# A nanobody against bleomycin resistance protein

The starting design was a nanobody (VHH) that sat on bleomycin resistance protein mainly through its CDR1 and CDR2 loops.

Target sequence: MPKLGAVTPILRIFDVAKAHEFYLGFLGFEVRFQHRFDDNAPLYTGIARDGCELHLSEHHGDGSPGSHVRVEVADIAALHRELTAKKYRYARPGLEETPWGTREVTVDDPFGNRLTFSESTPAG

Starting design: EVQLVESGGGLVQPGGSLRLSCAASGFTSFRSSNIGWVRRAPGKGEELVARILVDSGYTSYADSVKGRFTISADISKNTAYLQMNSLRVEDTAVYYCARDGEGSVSGNFDFDYWGQGTLVTVSS

Modelled complex:
């Protein structure tokens, strides 16, 4: 029987340097692989941090701008402190509690993609 | 065939400077390279001293060399450089240029291609 596994979102990007500043410098991801068919071709790259894997693509058809992904986080308060300490110029994310029982940090990349990092609050 | 050729090593006094070069050939895309300089000193293991993601210019350095060494790349010449300033006796080592493979799906950065090394000796 076939079994489905983990999902790897593909996010559309338009500038590799801005993507690296945001995903590597700000969010702390590491590059796992990079691919271009030649120096003039669009980049396709895999990045990861812990159990979170994303692909970033300059290719037209690999994704729509404006994608929103949600990522579960253990210790969202520590993530919020880390991101605040980095003083990234284009985002100063808040830590928000939701009425449905999560605490969340939402960031927007330079290309219109959105990432919401979320941790369930204990019900008691 | 992918080749990396280092040059620029030699004998220098403490406080001096050297510039190492790493000429690359045979790559499908030099622009998408992750290039590192790794050194081996007698009685010590390998140390990754600097790394550059050529496409974006994103760099990282070992604590032992921060503020003294600068890695860079020139895409038009398919060449990476390591500028080493304020050299110390403990910087004496064979310096290797290394590059990860393209198109890997393993998710881990491993240096698949290595140069032959260039000796740097820092001595009075």
């Amino acid at each position: 029987m076939p079994k489905l596994g983990a999902v790897t979102p593909i996010l559309r990007i338009f500038d590799v340097a801005k993507a690296h500043e945001f995903y590597l410098g700000f969010l702390g991801f590491e590059v796992r692989f990079q691919h271009r068919f030649d120096d003039n071709a669009p980049l396709y790259t895999g990045i990861a941090r812990d159990g979170c894997e994303l692909h970033l693509s300059e290719h037209h058809g690999d994704g729509s701008p404006g994608s929103h992904v949600r990522v579960e986080v253990a210790d969202i308060a520590a993530l919020h402190r880390e991101l605040t300490a980095k003083k990234y110029r284009y985002a100063r994310p808040g830590l928000e509690e939701t009425p449905w029982g999560t605490r969340e940090v939402t960031v927007d990349d330079p290309f219109g993609n959105r990432l919401t990092f979320s941790e369930s609050t204990p019900a008691g | 065939e992918v080749q990396l050729v280092e040059s620029g090593g030699g004998l220098v006094q403490p406080g001096g400077s050297l510039r190492l070069s790493c000429a690359a050939s045979g790559f499908t895309s030099f622009r998408s390279s992750n290039i590192g300089w790794v050194r081996r000193a007698p009685g010590k293991g390998e140390e990754l001293v600097a790394r550059i993601l050529v496409d974006s210019g994103y760099t990282s350095y070992a604590d032992s060399v921060k503020g003294r060494f600068t890695i860079s790349a020139d895409i038009s010449k398919n060449t990476a450089y390591l500028q080493m300033n304020s050299l110390r006796v403990e910087d004496t080592a064979v310096y290797y240029c290394a590059r990860d493979g393209e198109g890997s799906v393993s998710g881990n950065f491993d240096f698949d291609y290595w140069g032959q090394g260039t000796l740097v000796t820092v001595s009075s």

All structures and effects on binding here were computed, not measured. Numbering is sequential along each chain, without an antibody scheme, and residues are the binder's unless marked as the target's.

In CDR1, S29 lay against target loop residue D38, and S29, F30 and R31 hydrogen-bonded to target D39. R31 and S32 touched target R36, with S32 also making a backbone hydrogen bond to target Q34. In CDR2, D55 formed a salt bridge with target R36 and touched target V16. L53, S56 and Y58 gathered around target H20, on a helix.

Each mutant was compared with its parent, the best design at the time.

## S32L+D55L

S32L+D55L appeared to impair predicted binding severely. The mutant could not be placed reliably on the target, so its contacts were unknown. Leucine at 55 could not keep the salt bridge to target R36, and leucine at 32 added bulk beside that same arginine. Either could have contributed.

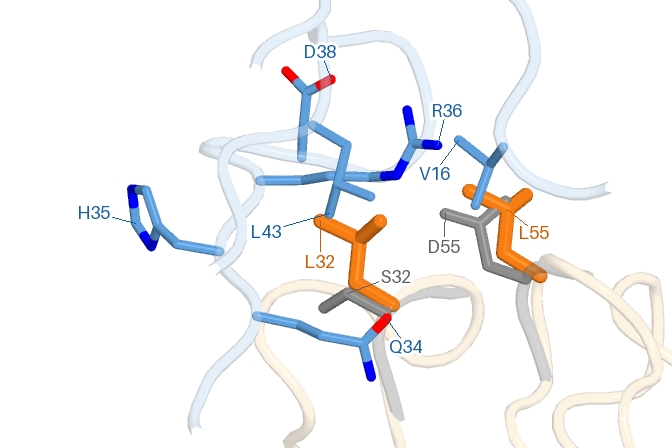
S32L and D55L laid onto the parent's pose near target V16, Q34 and R36, with old side chains gray, new ones orange and target residues blue. Dashes in these pictures mark polar contacts in a single prediction; the text follows the consensus of the predictions, so the two can differ.

## D55L+G103E

The D55L+G103E mutant, built from the same parent, was predicted to be a much weaker binder. It had no dependable pose. G103 in CDR3 had only grazed target Q34, so the missing salt bridge was again a suspect, although replacing a glycine can also restrict a loop.

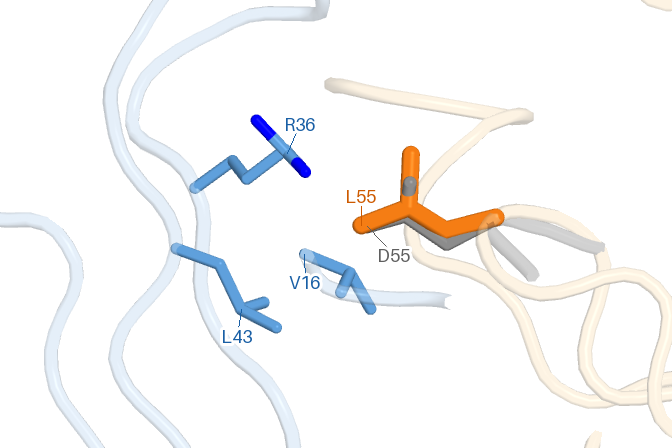
D55L laid onto the parent's pose beside target V16, R36 and L43.

## D55L+S56K

The D55L+S56K mutant looked like a far worse binder in the prediction, and its placement was uncertain. S56 had fitted against target V16, A17 and H20, hydrogen-bonding to the histidine. A long lysine may not have fitted there, compounding the loss of the aspartate.

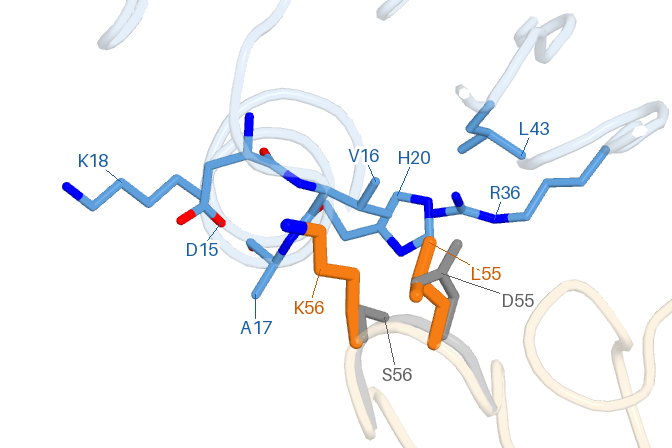
D55L and S56K overlaid on the parent's pose near target V16, A17, H20 and R36.

## L53F+S56A

L53F+S56A was predicted to weaken binding sharply. No convincing pose emerged, even with D55 intact. Phenylalanine enlarged a side chain that had rested on target H20 and V31, while alanine removed the serine hydroxyl beside target H20. Their effects could not be separated.

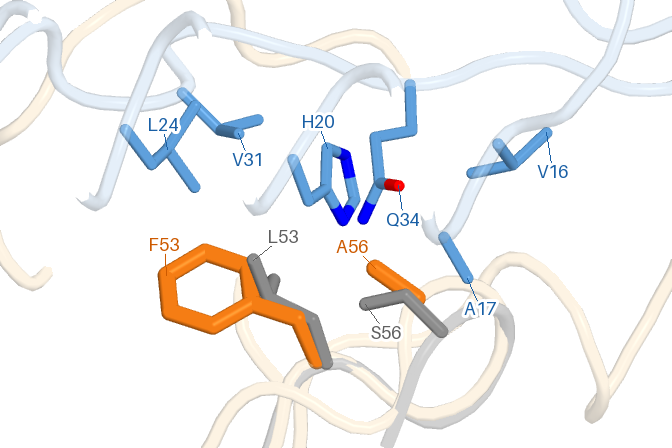
L53F and S56A laid onto the parent's pose near target V16, A17, H20 and V31.

## R31Y+D55L+Y58A+F109L

Against its parent, the R31Y+D55L+Y58A+F109L mutant was computed to be much the weaker binder. It lacked a reliable pose. R31Y removed a positive charge near target R36, but the mutant also gave up the salt bridge and the ring that had covered target H20, L24 and G25. F109 had made no consistent contact.

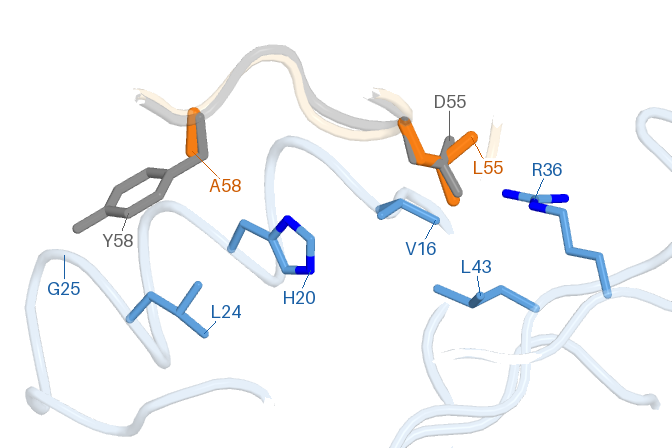
D55L and Y58A overlaid on the parent's pose near target H20, L24, G25 and R36.

## S32T+S104Y+G107S+D112E

The S32T+S104Y+G107S+D112E mutant looked like a better binder when modelled, and became the parent. T32 kept the backbone hydrogen bond to target Q34 and now also packed against it, plausibly through the added methyl group. Y104 and S107 only brushed the target, and E112 made no lasting contact.

Elsewhere, G103 gained a backbone hydrogen bond with target Q34 and V105 met target V31, while S29 left target D38. No single edit could be credited.

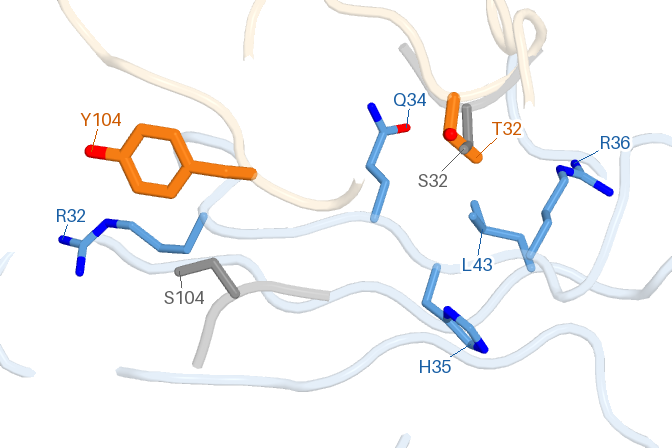
S32T and S104Y with target R32, Q34, H35 and R36.

## D100N+E102D

D100N+E102D appeared to improve predicted binding, and both edits were carried forward. Neither position touched the target consistently, before or after. Removing one charge and shortening another acidic side chain may have reshaped CDR3: Y104 now lay on target F33, and F109 on target V31 and F33. The recently gained G103 and V105 contacts disappeared.

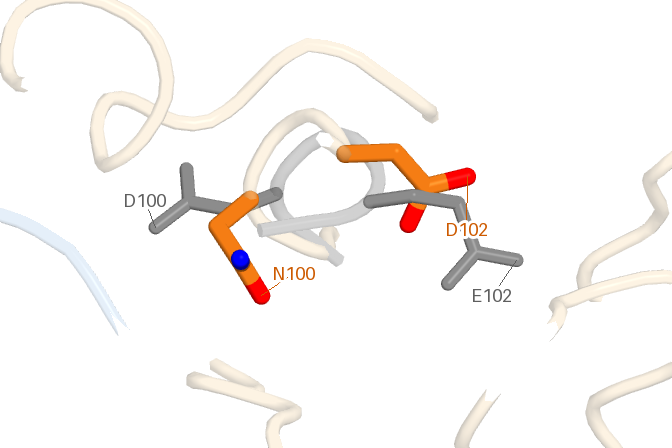
D100N and E102D, with no target residue near enough to draw.

## S29K+S56H

The S29K+S56H mutant, built from this new parent, was predicted to bind far more weakly. It could not be positioned with confidence. Both serines had made hydrogen bonds, S29 to target D39 and S56 to target H20. Lysine might seem suited to the acidic loop, but histidine may have crowded the helix.

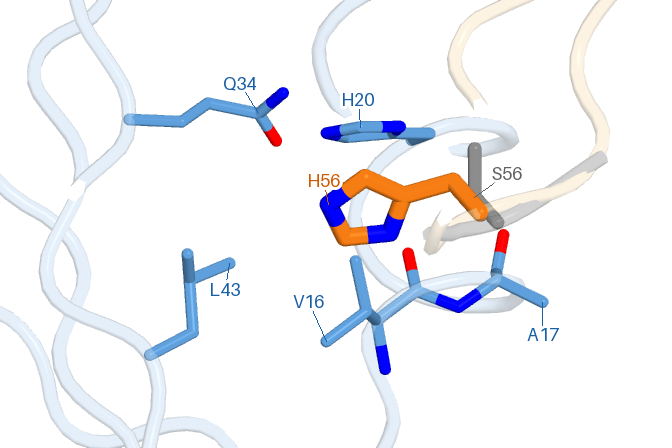
S56H laid onto the parent's pose beside target V16, A17 and H20.

## S56R+Y58W+Y104E+S106N

The S56R+Y58W+Y104E+S106N mutant looked like a much worse binder in the computation, with no trustworthy pose. Two larger side chains around target H20 may have overfilled that site. Y104E also exchanged a ring lying on target F33 and Y44 for a charge, whereas S106 had been only marginally involved.

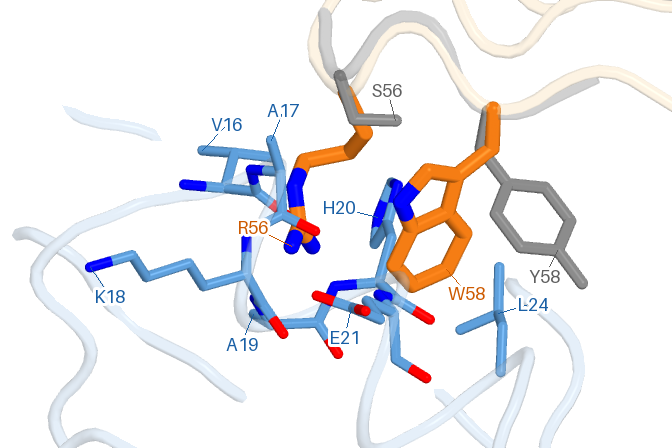
S56R and Y58W overlaid on the parent's pose near target V16, A17, H20 and L24.

## S33N+Y104E

S33N+Y104E appeared to impair predicted binding. E104 merely skimmed target R32 and F33, and position 33 lost its faint contact with target Q34. F109 also came away from target V31, F33 and Q34, although V105 gained a backbone hydrogen bond with target R32. Glutamate was probably a poor substitute for tyrosine on this aromatic surface.

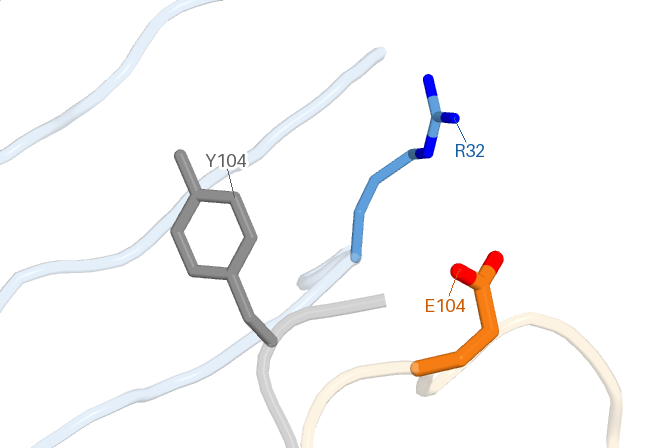
Y104E beside target R32, with the parent laid onto the mutant's pose.

## G57S+N100D+N108G+F109L

The G57S+N100D+N108G+F109L mutant was predicted to bind about as strongly as the parent, which was retained. L109 lost the phenylalanine's contacts along target V31 to Q34, and Y104 left target F33. V105 may have compensated by packing against target V31 and pairing with the backbone of target R32. The other edited positions had no consistent contacts.

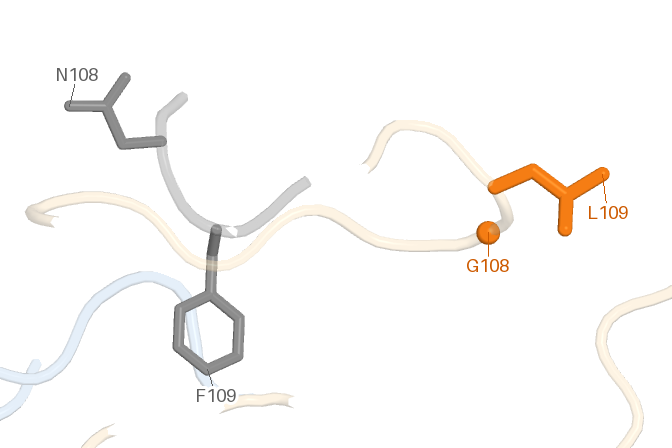
N108G and F109L, with the parent laid onto the mutant's pose and no target residue near enough to draw.

## T32L+L53F+S56A+F109L

The T32L+L53F+S56A+F109L mutant looked like a worse binder in the prediction. F53 added contacts with target L24 and V31, and Y104 and V105 found new ones as L109 largely withdrew. However, L32 lost the hydrogen bond to target Q34, A56 lost the one to target H20, and F30 and R31 lost their backbone bonds to target D39. The gains apparently could not replace these polar contacts.

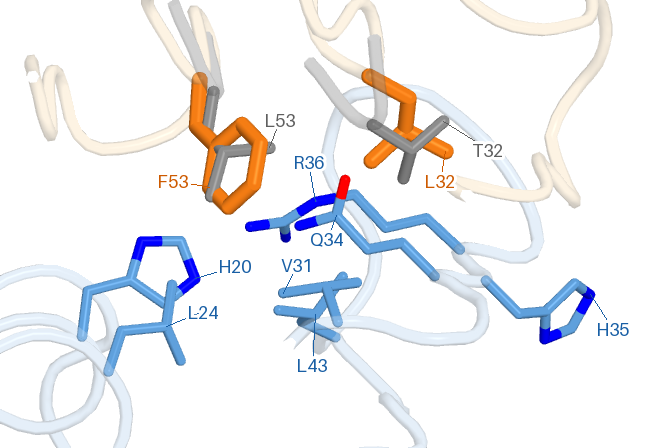
T32L and L53F with target H20, L24, V31, Q34 and R36.

## V105L+F109Y

V105L+F109Y appeared to have essentially no effect on predicted binding and was not kept. L105 settled on target F33 as Y104 left it. Y109 hydrogen-bonded to target E30 and the backbone of target V31, and N108 bonded to target R32 and Q34. The contacts did not explain why these additions brought no benefit.

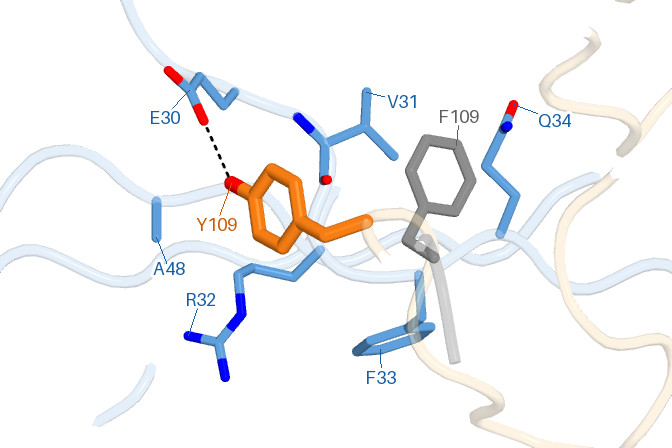
F109Y with target E30, V31, R32, F33 and Q34.

## S29T+R31M

The S29T+R31M mutant was predicted to be the stronger binder and replaced its parent. M31 still lay against target R36 and D39 and kept the backbone hydrogen bond to the latter. Being long but neutral, methionine probably preserved the packing while relieving repulsion from target R36. T29 traded a hydrogen bond to target D39 for contact with target D38, so either edit may have helped.

In CDR3, Y104 and V105 closed on target R32, while F109 lost its packing.

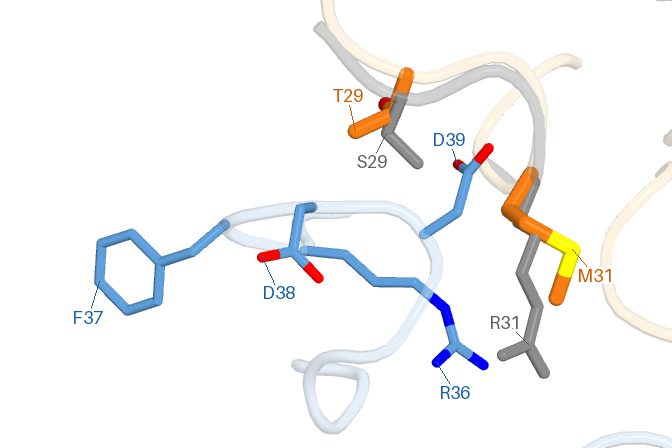
S29T and R31M with target R36, F37, D38 and D39.

## T29S+M31R+T32D+N100D

The T29S+M31R+T32D+N100D mutant looked like a far worse binder when modelled, and had no reliable pose. Three edits restored starting residues, including the arginine that had sat near target R36. The fourth put aspartate where threonine had fitted against target Q34, H35 and R36. Burying a charge there may have been costly despite the nearby positive charge.

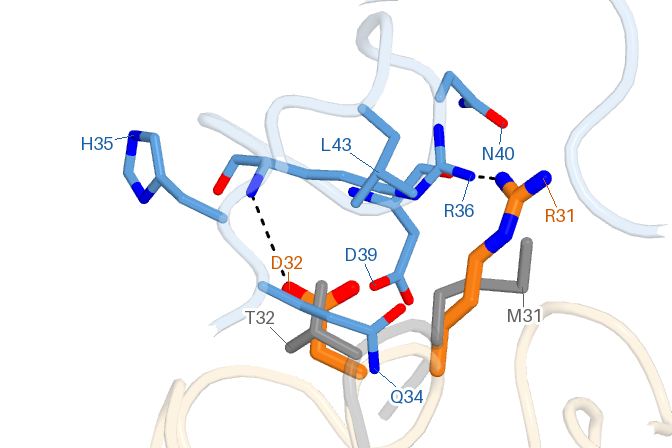
M31R and T32D with target Q34, H35, R36 and D39.

## The final design

The best design was S29T+R31M+S32T+D100N+E102D+S104Y+G107S+D112E. It was predicted to bind far better than the start, with moderate confidence in the modelled interface.

Final sequence: EVQLVESGGGLVQPGGSLRLSCAASGFTTFMTSNIGWVRRAPGKGEELVARILVDSGYTSYADSVKGRFTISADISKNTAYLQMNSLRVEDTAVYYCARNGDGYVSSNFDFEYWGQGTLVTVSS

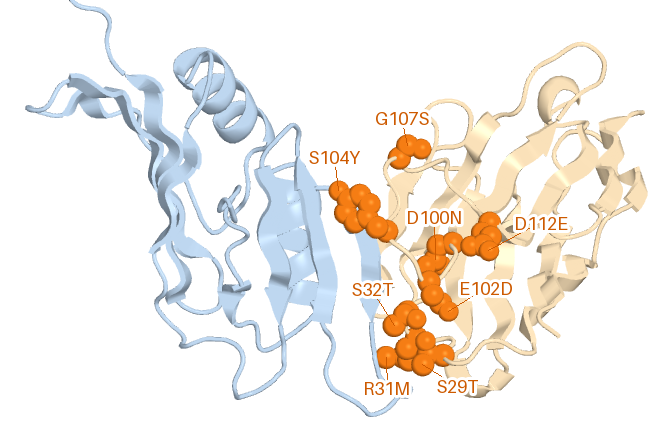
The final complex, with the target pale blue, the binder pale orange and side chains that differ from the start as orange spheres.

## What the predictions favored

Along target Q34 to D39, the predictions favored an uncharged CDR1 surface that kept its backbone hydrogen bonds: threonine at 29, the original F30, a long neutral side chain at 31 and a compact threonine at 32.

In CDR2 they favored the original residues: aspartate at 55 for target R36, a small hydrogen-bonding serine at 56 for target H20, and L53 and Y58 against the helix. In CDR3 they favored an aromatic residue at 104 near target R32 and F33, with V105 pairing with that strand's backbone. This loop's contacts shifted readily, and extra ones did not always help.

The edits to avoid were leucine at 55, any tested replacement of S56, leucine or aspartate at 32, and glutamate at 104. Every mutant carrying one had weaker predicted binding, although none of these edits was tested alone.